Interviewer: The target is an alpha-ketoglutarate-dependent taurine dioxygenase from Alphaproteobacteria: MTLHAINTAVNRDTTTGIEIRRLAPALGAELSGIDLGAGVDDATFAVIHAALMEHQVIFFRDQDLPVERQLELARRFGNPTYSKKLPKYEGHDYVSLIESDGTQANVGGRWHTDNTDFVAPPMGSVLYAEETPSVGGDTLFSSMYAAYEALSPGLRAHIDGLVAQHDNNLIRLRFIDRADLPATGLDVPPPVLHPVVRVHPVTGRRALFVNSSYTRRIPSVSDVESRHLLALLMEQVMMPEFQVRFQWRPGSVAIWDNRCTQHFASNDYREKRRMRRVQIDGDEPRGISG

The starting design is an 80-residue minibinder: MVDLSKVNFPGLVDELQAKNYRVILDPEVEKALDEYAEKERIYIAARKSGKYSKEELEELKKETRDALLELVRKVFEKKQ

Computed backbone of the complex, before any changes:
């Protein structure tokens, strides 16, 4: 039995007083000693950004976070993304309302990375919980760094140079409008190619970049090979050792790095869950060869 | 005959994602997904352009509906 992991789970930034507690070995940390609602100065943001890069997803508790302050924080990371698909929170064009009582199939109820059908997928999101069920409605996150690193050296060597097609052909079916049948009414962009292994633009680490919502095929290999290779890679997300589970409470905030994680929103509740999200534009994914 | 207005599309997507997750989609289902997306793209573009007659738009809409029906049929066939 090793003792040192227990002893090193918490770090404190001496300049800001912010405490960072690791939640799981592969990813996830909770930050405390910070009031996001009061605004985030440069020193505090530097700690938040470094924690996100280190821990891939970060969490805050007991925040009274006005929507304007949530937008300000998101803008420190990049430009907020406009979404035509989700309802707008109180008329804010760049803040999405995510609300359910659990009686309908939810959009995030399978492992995915957000919007990899885009040429430049989002870098991440800031999600704030206004109302949560008393139990259930958790979000799981999985490290795509851990998923890649756990593969055998030979398999890593094989996939390091591959690209895959991404599109929204499957996921768009969720949005079929009965009033506009047979249409979804959504734009149908051409398929995009992304590396199967993404090099993170800040950390330089390699992440698996395939998911069941948007990834369709690897065109450089046979159809049979593509199908089975993608199934193998997509199964990596399921390894419990790569995951962290977050139980939401009102006033909780999550910020995740979409470039190196997947997530899964549980649909196991029957009480009101009301969240608001700011998604942040990202960059065009680069593989090992660029 | 499948009635599209009664199909649970979010549930169908959940099922197809689960298959894509563990066992990838059957090639005929993959093709049907792509064909429906292409028909919808053409129909929506034509509708937005303002350059098509009512009759032409209705034909494109019908083609899109037929492609969606074929996708749903392929999914049901593969469940057998």
């Amino acid at each position: 039995m090793t003792l040192h992991a227990i002893n090193t789970a918490v770090n404190r930034d001496t300049t800001t007083g912010i405490e960072i507690r690791r939640l799981a070995p592969a990813l996830g940390a909770e930050l405390s000693g910070i009031d996001l609602g009061a605004g985030v100065d440069d020193a505090t943001f530097a700690v938040i950004h470094a924690a996100l890069m280190e821990h891939q997803v970060i969490f805050f508790r007991d925040q009274d976070l006005p929507v304007e302050r949530q937008l300000e924080l998101a803008r420190r990371f990049g430009n907020p993304t406009y979404s035509k698909k989700l309802p707008k929170y109180e008329g804010h064009d760049y803040v999405s309302l995510i609300e359910s009582d659990g009686t309908q199939a939810n959009v995030g109820g399978r492992w995915h990375t957000d919007n990899t059908d885009f040429v430049a997928p989002p870098m991440g999101s800031v999600l704030y919980a206004e109302e949560t069920p008393s139990v259930g409605g958790d979000t799981l996150f999985s490290s795509m760094y851990a998923a890649y690193e756990a593969l055998s050296p030979g398999l890593r060597a094989h996939i390091d140079g591959l690209v895959a097609q991404h599109d929204n052909n499957l996921i768009r079916l969720r949005f079929i409008d009965r009033a506009d049948l047979p249409a979804t009414g959504l734009d149908v962009p051409p398929p995009v190619l992304h590396p199967v292994v993404r090099v993170h633009p800040v950390t330089g680490r390699r992440a698996l970049f395939v998911n069941s919502s948007y990834t369709r095929r690897i065109p450089s290999v046979s159809d049979v090979e593509s199908r089975h290779l993608l199934a193998l890679l997509m199964e990596q997300v399921m390894m419990p050792e790569f995951q962290v589970r977050f139980q939401w409470r009102p006033g909780s905030v999550a910020i995740w790095d979409n470039r190196c994680t997947q997530h899964f929103a549980s649909n196991d509740y029957r009480e009101k869950r009301r969240m608001r999200r700011v998604q942040i534009d990202g960059d065009e994914p680069r593989g090992i060869s660029g | 005959m499948v009635d599209l207005s009664k199909v649970n599309f979010p549930g169908l997507v959940d099922e197809l994602q689960a298959k894509n997750y563990r066992v990838i989609l059957d090639p005929e289902v993959e093709k049907a997904l792509d064909e429906y997306a292409e028909k919808e793209r053409i129909y929506i573009a034509a509708r937005k352009s303002g350059k098509y007659s009512k009759e032409e738009l209705e034909e494109l809409k019908k083609e899109t509906r037929d492609a969606l029906l074929e996708l749903v049929r392929k999914v049901f066939e593969k469940k057998q």

How does it sit?

Designer: All structures and binding effects here are computed, not measured. The binder's helices gather hydrophobic side chains around the target's Leu170 and Leu173, while helices 3 and 4 meet the target loop containing Pro182. Nearby, binder carboxylates pair with target arginines.

Interviewer: What does mutating the binder's glutamine 17 to methionine do in helix 1?

Designer: Predicted binding is about the same. Methionine still touches the target's Arg110, but trades hydrogen bonds to Arg174 and Ser213 for packing against Leu170, Ile171 and Ser213. These effects may cancel. The start remains the working design.

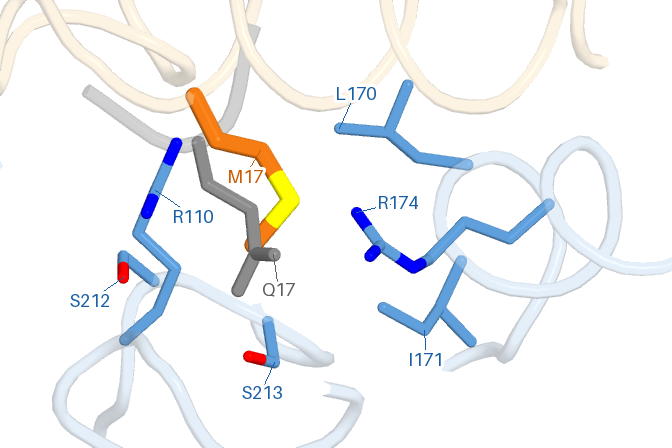
Glutamine 17 (gray, old) to methionine (orange, new), with target residues in blue, including Arg110, Leu170 and Ser213. Each close-up shows one of several predicted models, with close polar atoms joined by dashes; the text counts only contacts that most of the models share.

Interviewer: And proline 10 to glutamate with alanine 37 to leucine?

Designer: The pair is predicted to bind more weakly. In helix 1, Glu10 loses proline's glancing contact with the target's Ala105 and Arg174. In helix 3, Leu37 meets the target's Asn169 just as alanine does, so its extra bulk finds no new partner.

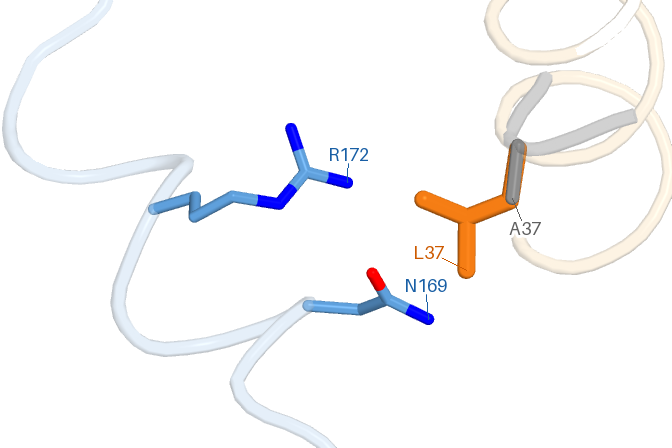
Alanine 37 to leucine near target Asn169 and Arg172, with the old binder overlaid on the new pose.

Interviewer: What about arginine 22 to lysine, in helix 2?

Designer: It is a far poorer predicted binder, with no reliable placement. Arg22 has no lasting target contact and lysine keeps its charge, so the contacts don't explain this.

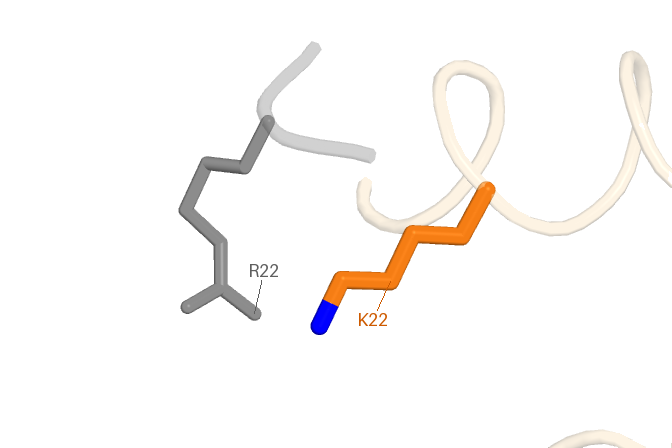
Arginine 22 to lysine on the earlier pose, with no target residue close enough to draw.

Interviewer: Serine 5 to phenylalanine?

Designer: That is computed to be strongly unfavorable, leaving the binding geometry uncertain. This loop serine only grazes the target's Arg178 and Leu181, and a large ring may be hard to accommodate there.

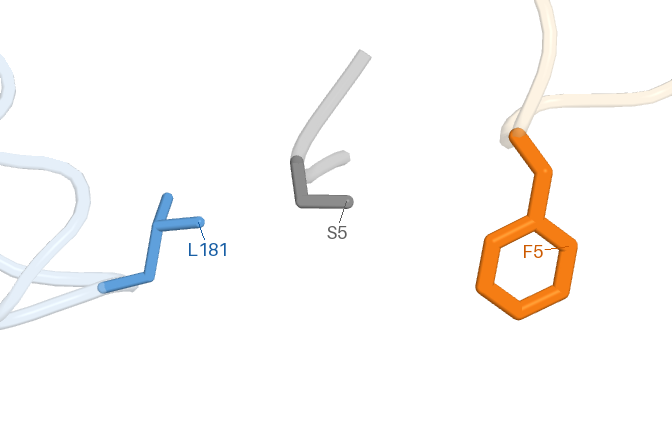
Serine 5 to phenylalanine beside target Leu181, on the earlier pose.

Interviewer: The next trial combines valine 13 to isoleucine, aspartate 14 to methionine, leucine 25 to serine and arginine 47 to tyrosine.

Designer: It is predicted to bind far more weakly and cannot be placed with confidence. The binder gives up the charges that pair Asp14 with target Arg174 and Arg47 with target Asp180. Isoleucine might also crowd valine's niche among the target's Leu170, Ile171 and Leu173, but no single cause is isolated.

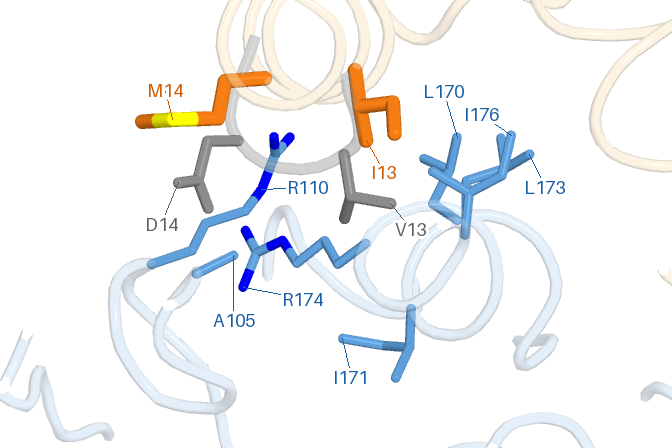
Valine 13 to isoleucine and aspartate 14 to methionine, with target Arg110, Leu170, Leu173 and Arg174.

Interviewer: How about aspartate 14 to glutamate, proline 27 to valine, alanine 37 to methionine and arginine 41 to leucine?

Designer: Together they make a much poorer predicted binder, without a dependable pose. Glutamate keeps the charge but lengthens the reach. On helix 3, the replacements at 37 and 41 may disturb packing against the target's Asn169 and Val188.

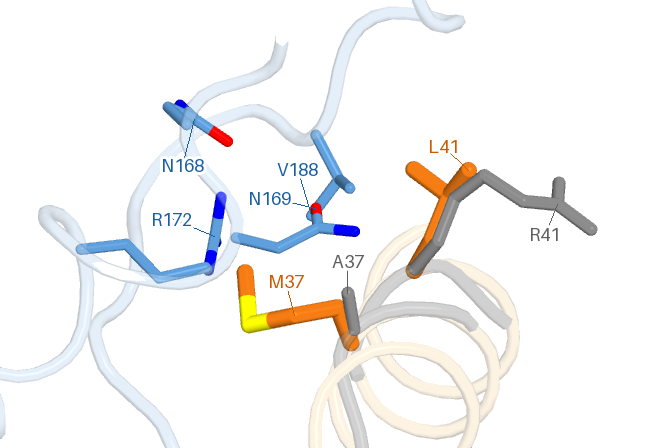
Alanine 37 to methionine and arginine 41 to leucine near target Asn169 and Val188, on the earlier pose.

Interviewer: And proline 10 to aspartate with aspartate 14 to tyrosine?

Designer: Predicted binding is essentially unchanged, so neither is kept. Tyr14 loses aspartate's salt bridge to the target's Arg174 and its contacts with Arg110. New packing may compensate, including binder Asp10 against target Ala105 and binder Leu33 against target Leu173.

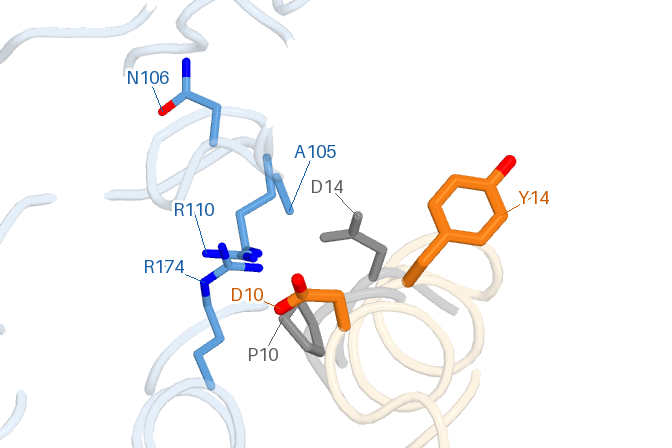
Proline 10 to aspartate and aspartate 14 to tyrosine, with target Ala105, Arg110 and Arg174.

Interviewer: On helix 3, alanine 37 to leucine with isoleucine 44 to phenylalanine?

Designer: This is computed to be unfavorable. Phe44 reaches the target's Leu186, whereas isoleucine only brushes Ala183. However, hydrogen bonds disappear between binder Asp34 and target Asn169, and between binder Tyr36 and the target's Pro182 backbone. The added bulk may shift the helix.

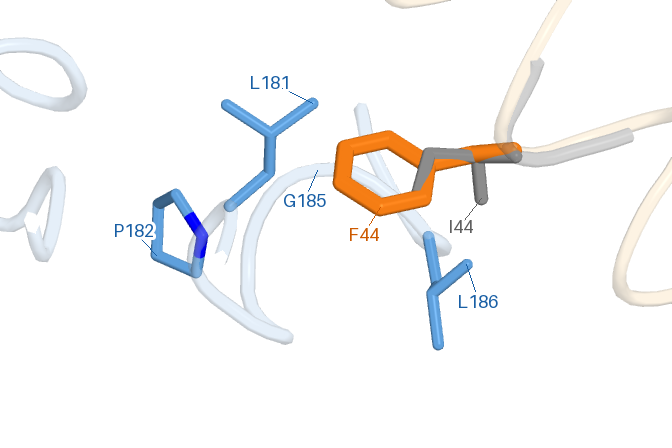
Isoleucine 44 to phenylalanine near target Gly185 and Leu186, with the old binder overlaid on the new pose.

Interviewer: What follows from phenylalanine 9 to methionine, leucine 16 to tyrosine, tyrosine 21 to arginine and isoleucine 24 to glutamine?

Designer: The variant is predicted to bind far more weakly, and its position is unresolved. The original side chains cover the target's Ile176, Leu170, Met234, Met238 and Arg227. More polar replacements plausibly suit that largely hydrophobic surface less well.

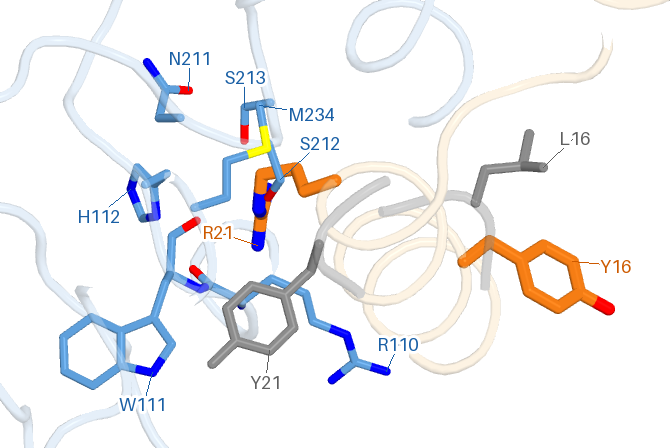
Tyrosine 21 to arginine and leucine 16 to tyrosine near target Ser212 and Met234, on the earlier pose.

Interviewer: Take leucine 4 to arginine, leucine 16 to isoleucine, leucine 33 to histidine and lysine 61 to tyrosine.

Designer: That set is computed to be highly unfavorable, with no trustworthy pose. Binder Leu16 and Leu33 both rest on target Leu170, while binder Leu4 and Lys61 meet target Leu181 and Pro182. Putting polar groups in place of leucines may spoil this nonpolar fit.

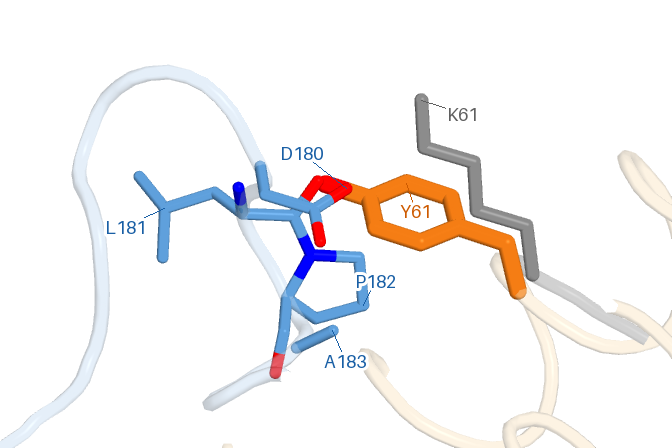
Lysine 61 to tyrosine near target Asp180 and Pro182, on the earlier pose.

Interviewer: What does aspartate 14 to tyrosine do alone?

Designer: It gives a far poorer predicted binder that has no convincing placement. Losing the salt bridge to target Arg174 may matter, yet the same mutation is tolerated alongside binder Asp10. Perhaps that nearby acid compensates, although it shows no replacement bridge.

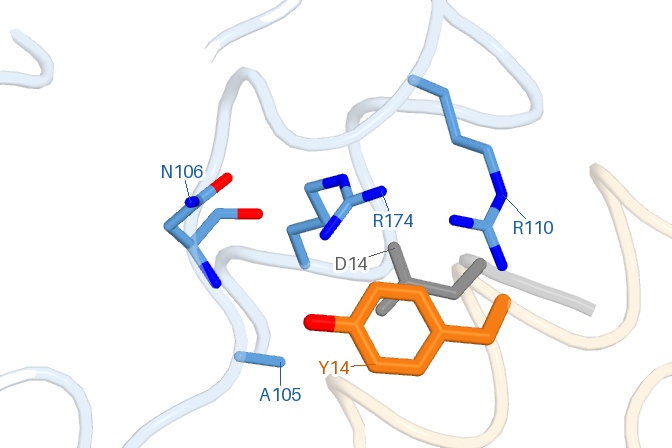
Aspartate 14 to tyrosine beside target Arg110 and Arg174, on the earlier pose.

Interviewer: Next are phenylalanine 9 to asparagine, aspartate 34 to lysine, alanine 37 to glutamate and glutamate 40 to alanine.

Designer: This combination is predicted to bind much more weakly, with its geometry in doubt. It removes the acids that pair with the target's Arg217 and Arg172, along with the ring against target Ile176. Any of these losses could contribute. The working design is still the start.

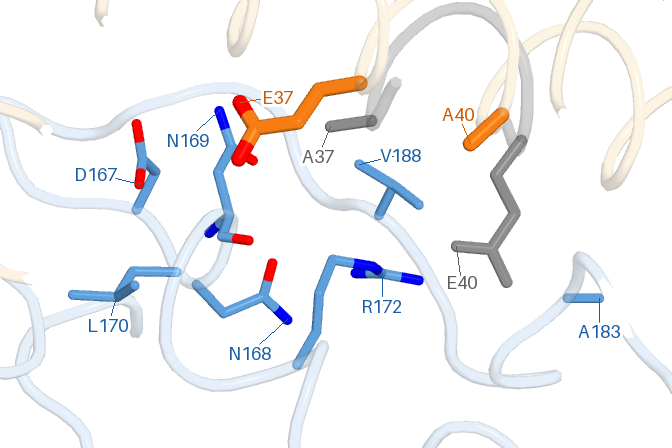
Glutamate 40 to alanine and alanine 37 to glutamate near target Asn169 and Arg172, on the earlier pose.

Interviewer: And arginine 22 to methionine, glutamate 30 to aspartate, tyrosine 36 to tryptophan and threonine 64 to valine?

Designer: That is a better predicted binder and becomes the working design. Met22 gains packing against target Ser212. Asp30 forms salt bridges with the target's Arg216 and Arg217, which glutamate only skims. Trp36 gives up a hydrogen bond to the target's Pro182 backbone, but its broader ring covers Arg172 and Thr184 as well as Leu173. Val64 retains the contact with target Pro182. The credit belongs to the group.

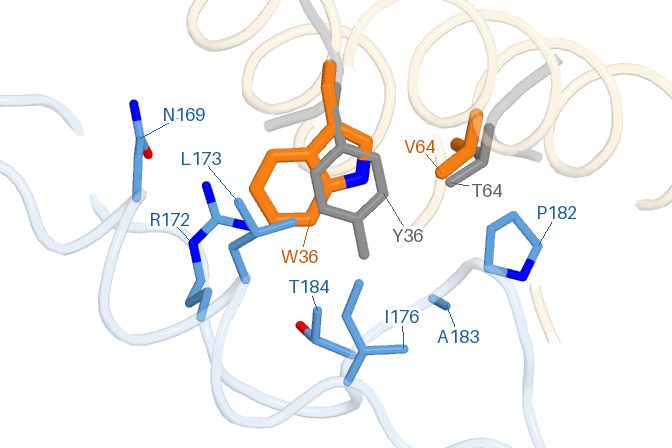
Tyrosine 36 to tryptophan and threonine 64 to valine, with target Arg172, Leu173, Pro182 and Thr184.

Interviewer: From there, phenylalanine 9 to tryptophan, leucine 33 to glutamine, alanine 37 to leucine and arginine 41 to tyrosine?

Designer: They are computed to be strongly unfavorable, and no reliable pose emerges. Binder Phe9 lies against target Leu173 and Ile176, where tryptophan may be too large. Glutamine also puts a polar amide where leucine covers target Leu170. The individual effects can't be separated.

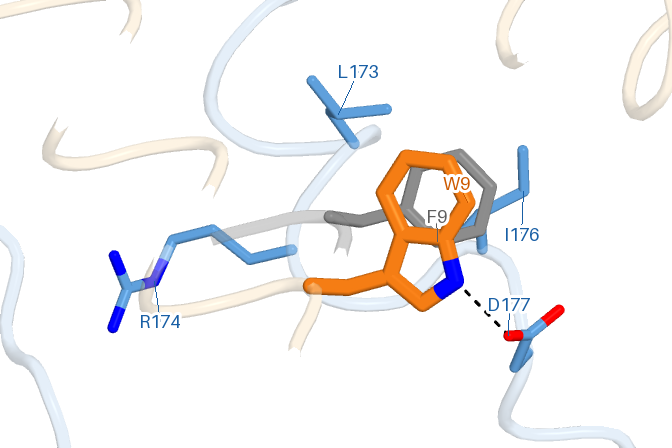
Phenylalanine 9 to tryptophan, with target Leu173, Arg174 and Ile176.

Interviewer: What about leucine 71 to phenylalanine, in helix 4?

Designer: It is predicted to bind more tightly and is carried forward. Both side chains touch target Leu173, but the ring may fill the space better. Elsewhere, binder Val13 regains target Leu170, while binder Leu12 loses target Leu173, suggesting a small repacking.

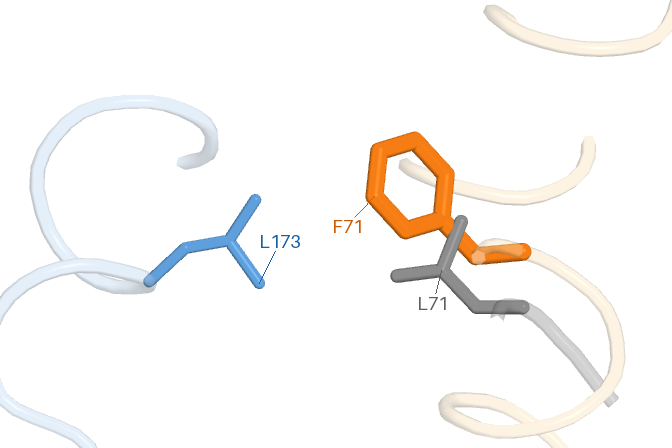
Leucine 71 to phenylalanine beside target Leu173.

Interviewer: Then alanine 18 to glycine with aspartate 30 to serine?

Designer: The pair is computed to be favorable, and both join the working design. In a binder loop, Gly18 drops alanine's packing against target Arg110 and just brushes Gly109. Ser30 replaces a salt bridge to target Arg217 with a hydrogen bond. The benefit may arise elsewhere, as binder Leu16 returns to target Leu170 and binder Tyr21 hydrogen-bonds to the target's Ala231 backbone.

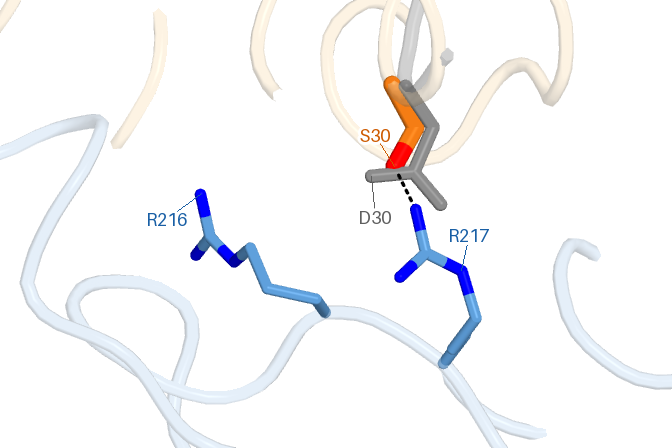
Aspartate 30 to serine, with target Arg216 and Arg217.

Interviewer: And tyrosine 21 to glutamate with glutamate 40 to tyrosine?

Designer: That variant is predicted to bind far more weakly. Glu21 still touches the target's Met234 but loses Ala231 and Met238. Tyr40 lies against the target's Arg172 and Leu181, without glutamate's salt bridge to Arg172 or hydrogen bonds to Thr184. Each site seems to prefer its original chemistry, though neither mutation is tested alone.

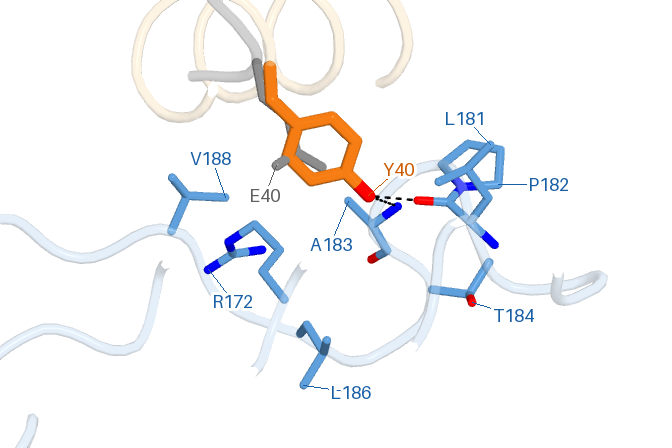
Glutamate 40 to tyrosine, with target Arg172, Leu181 and Thr184.

Interviewer: Which design comes out best overall?

Designer: The one carrying Gly18, Met22, Ser30, Trp36, Val64 and Phe71. It has a confidently modelled interface and is predicted to bind far more tightly than the start: MVDLSKVNFPGLVDELQGKNYMVILDPEVSKALDEWAEKERIYIAARKSGKYSKEELEELKKEVRDALLEFVRKVFEKKQ

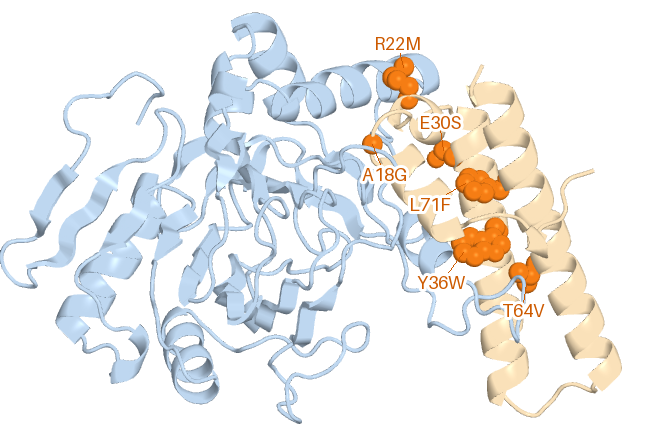
The final complex, with the target pale blue, the binder pale orange and side chains that differ from the start as orange spheres.

Interviewer: So what does this target want from a binder?

Designer: The predictions favor hydrophobic cover over the target's Leu170, Leu173 and Ile176, supplied by binder Phe9, Val13, Leu16, Leu33, Trp36 and Phe71. Of the retained mutations, only Phe71 shows its benefit in isolation. Binder Tyr21 provides a ring against target Met234 and Met238, while binder Val64 and Leu68 cover target Pro182.

Around that core, they favor acids at binder positions 14, 34 and 40, facing target Arg174, Arg217 and Arg172, and bases at 47 and 48, facing target Asp180 and Asp187. A small polar side chain suffices at binder position 30.

They argue against making the hydrophobic contacts polar or removing salt bridges without compensation, and against phenylalanine at binder position 5 or lysine at 22. Position 37 seems best kept small, since every enlargement appears in a poorer predicted binder, though always alongside other mutations.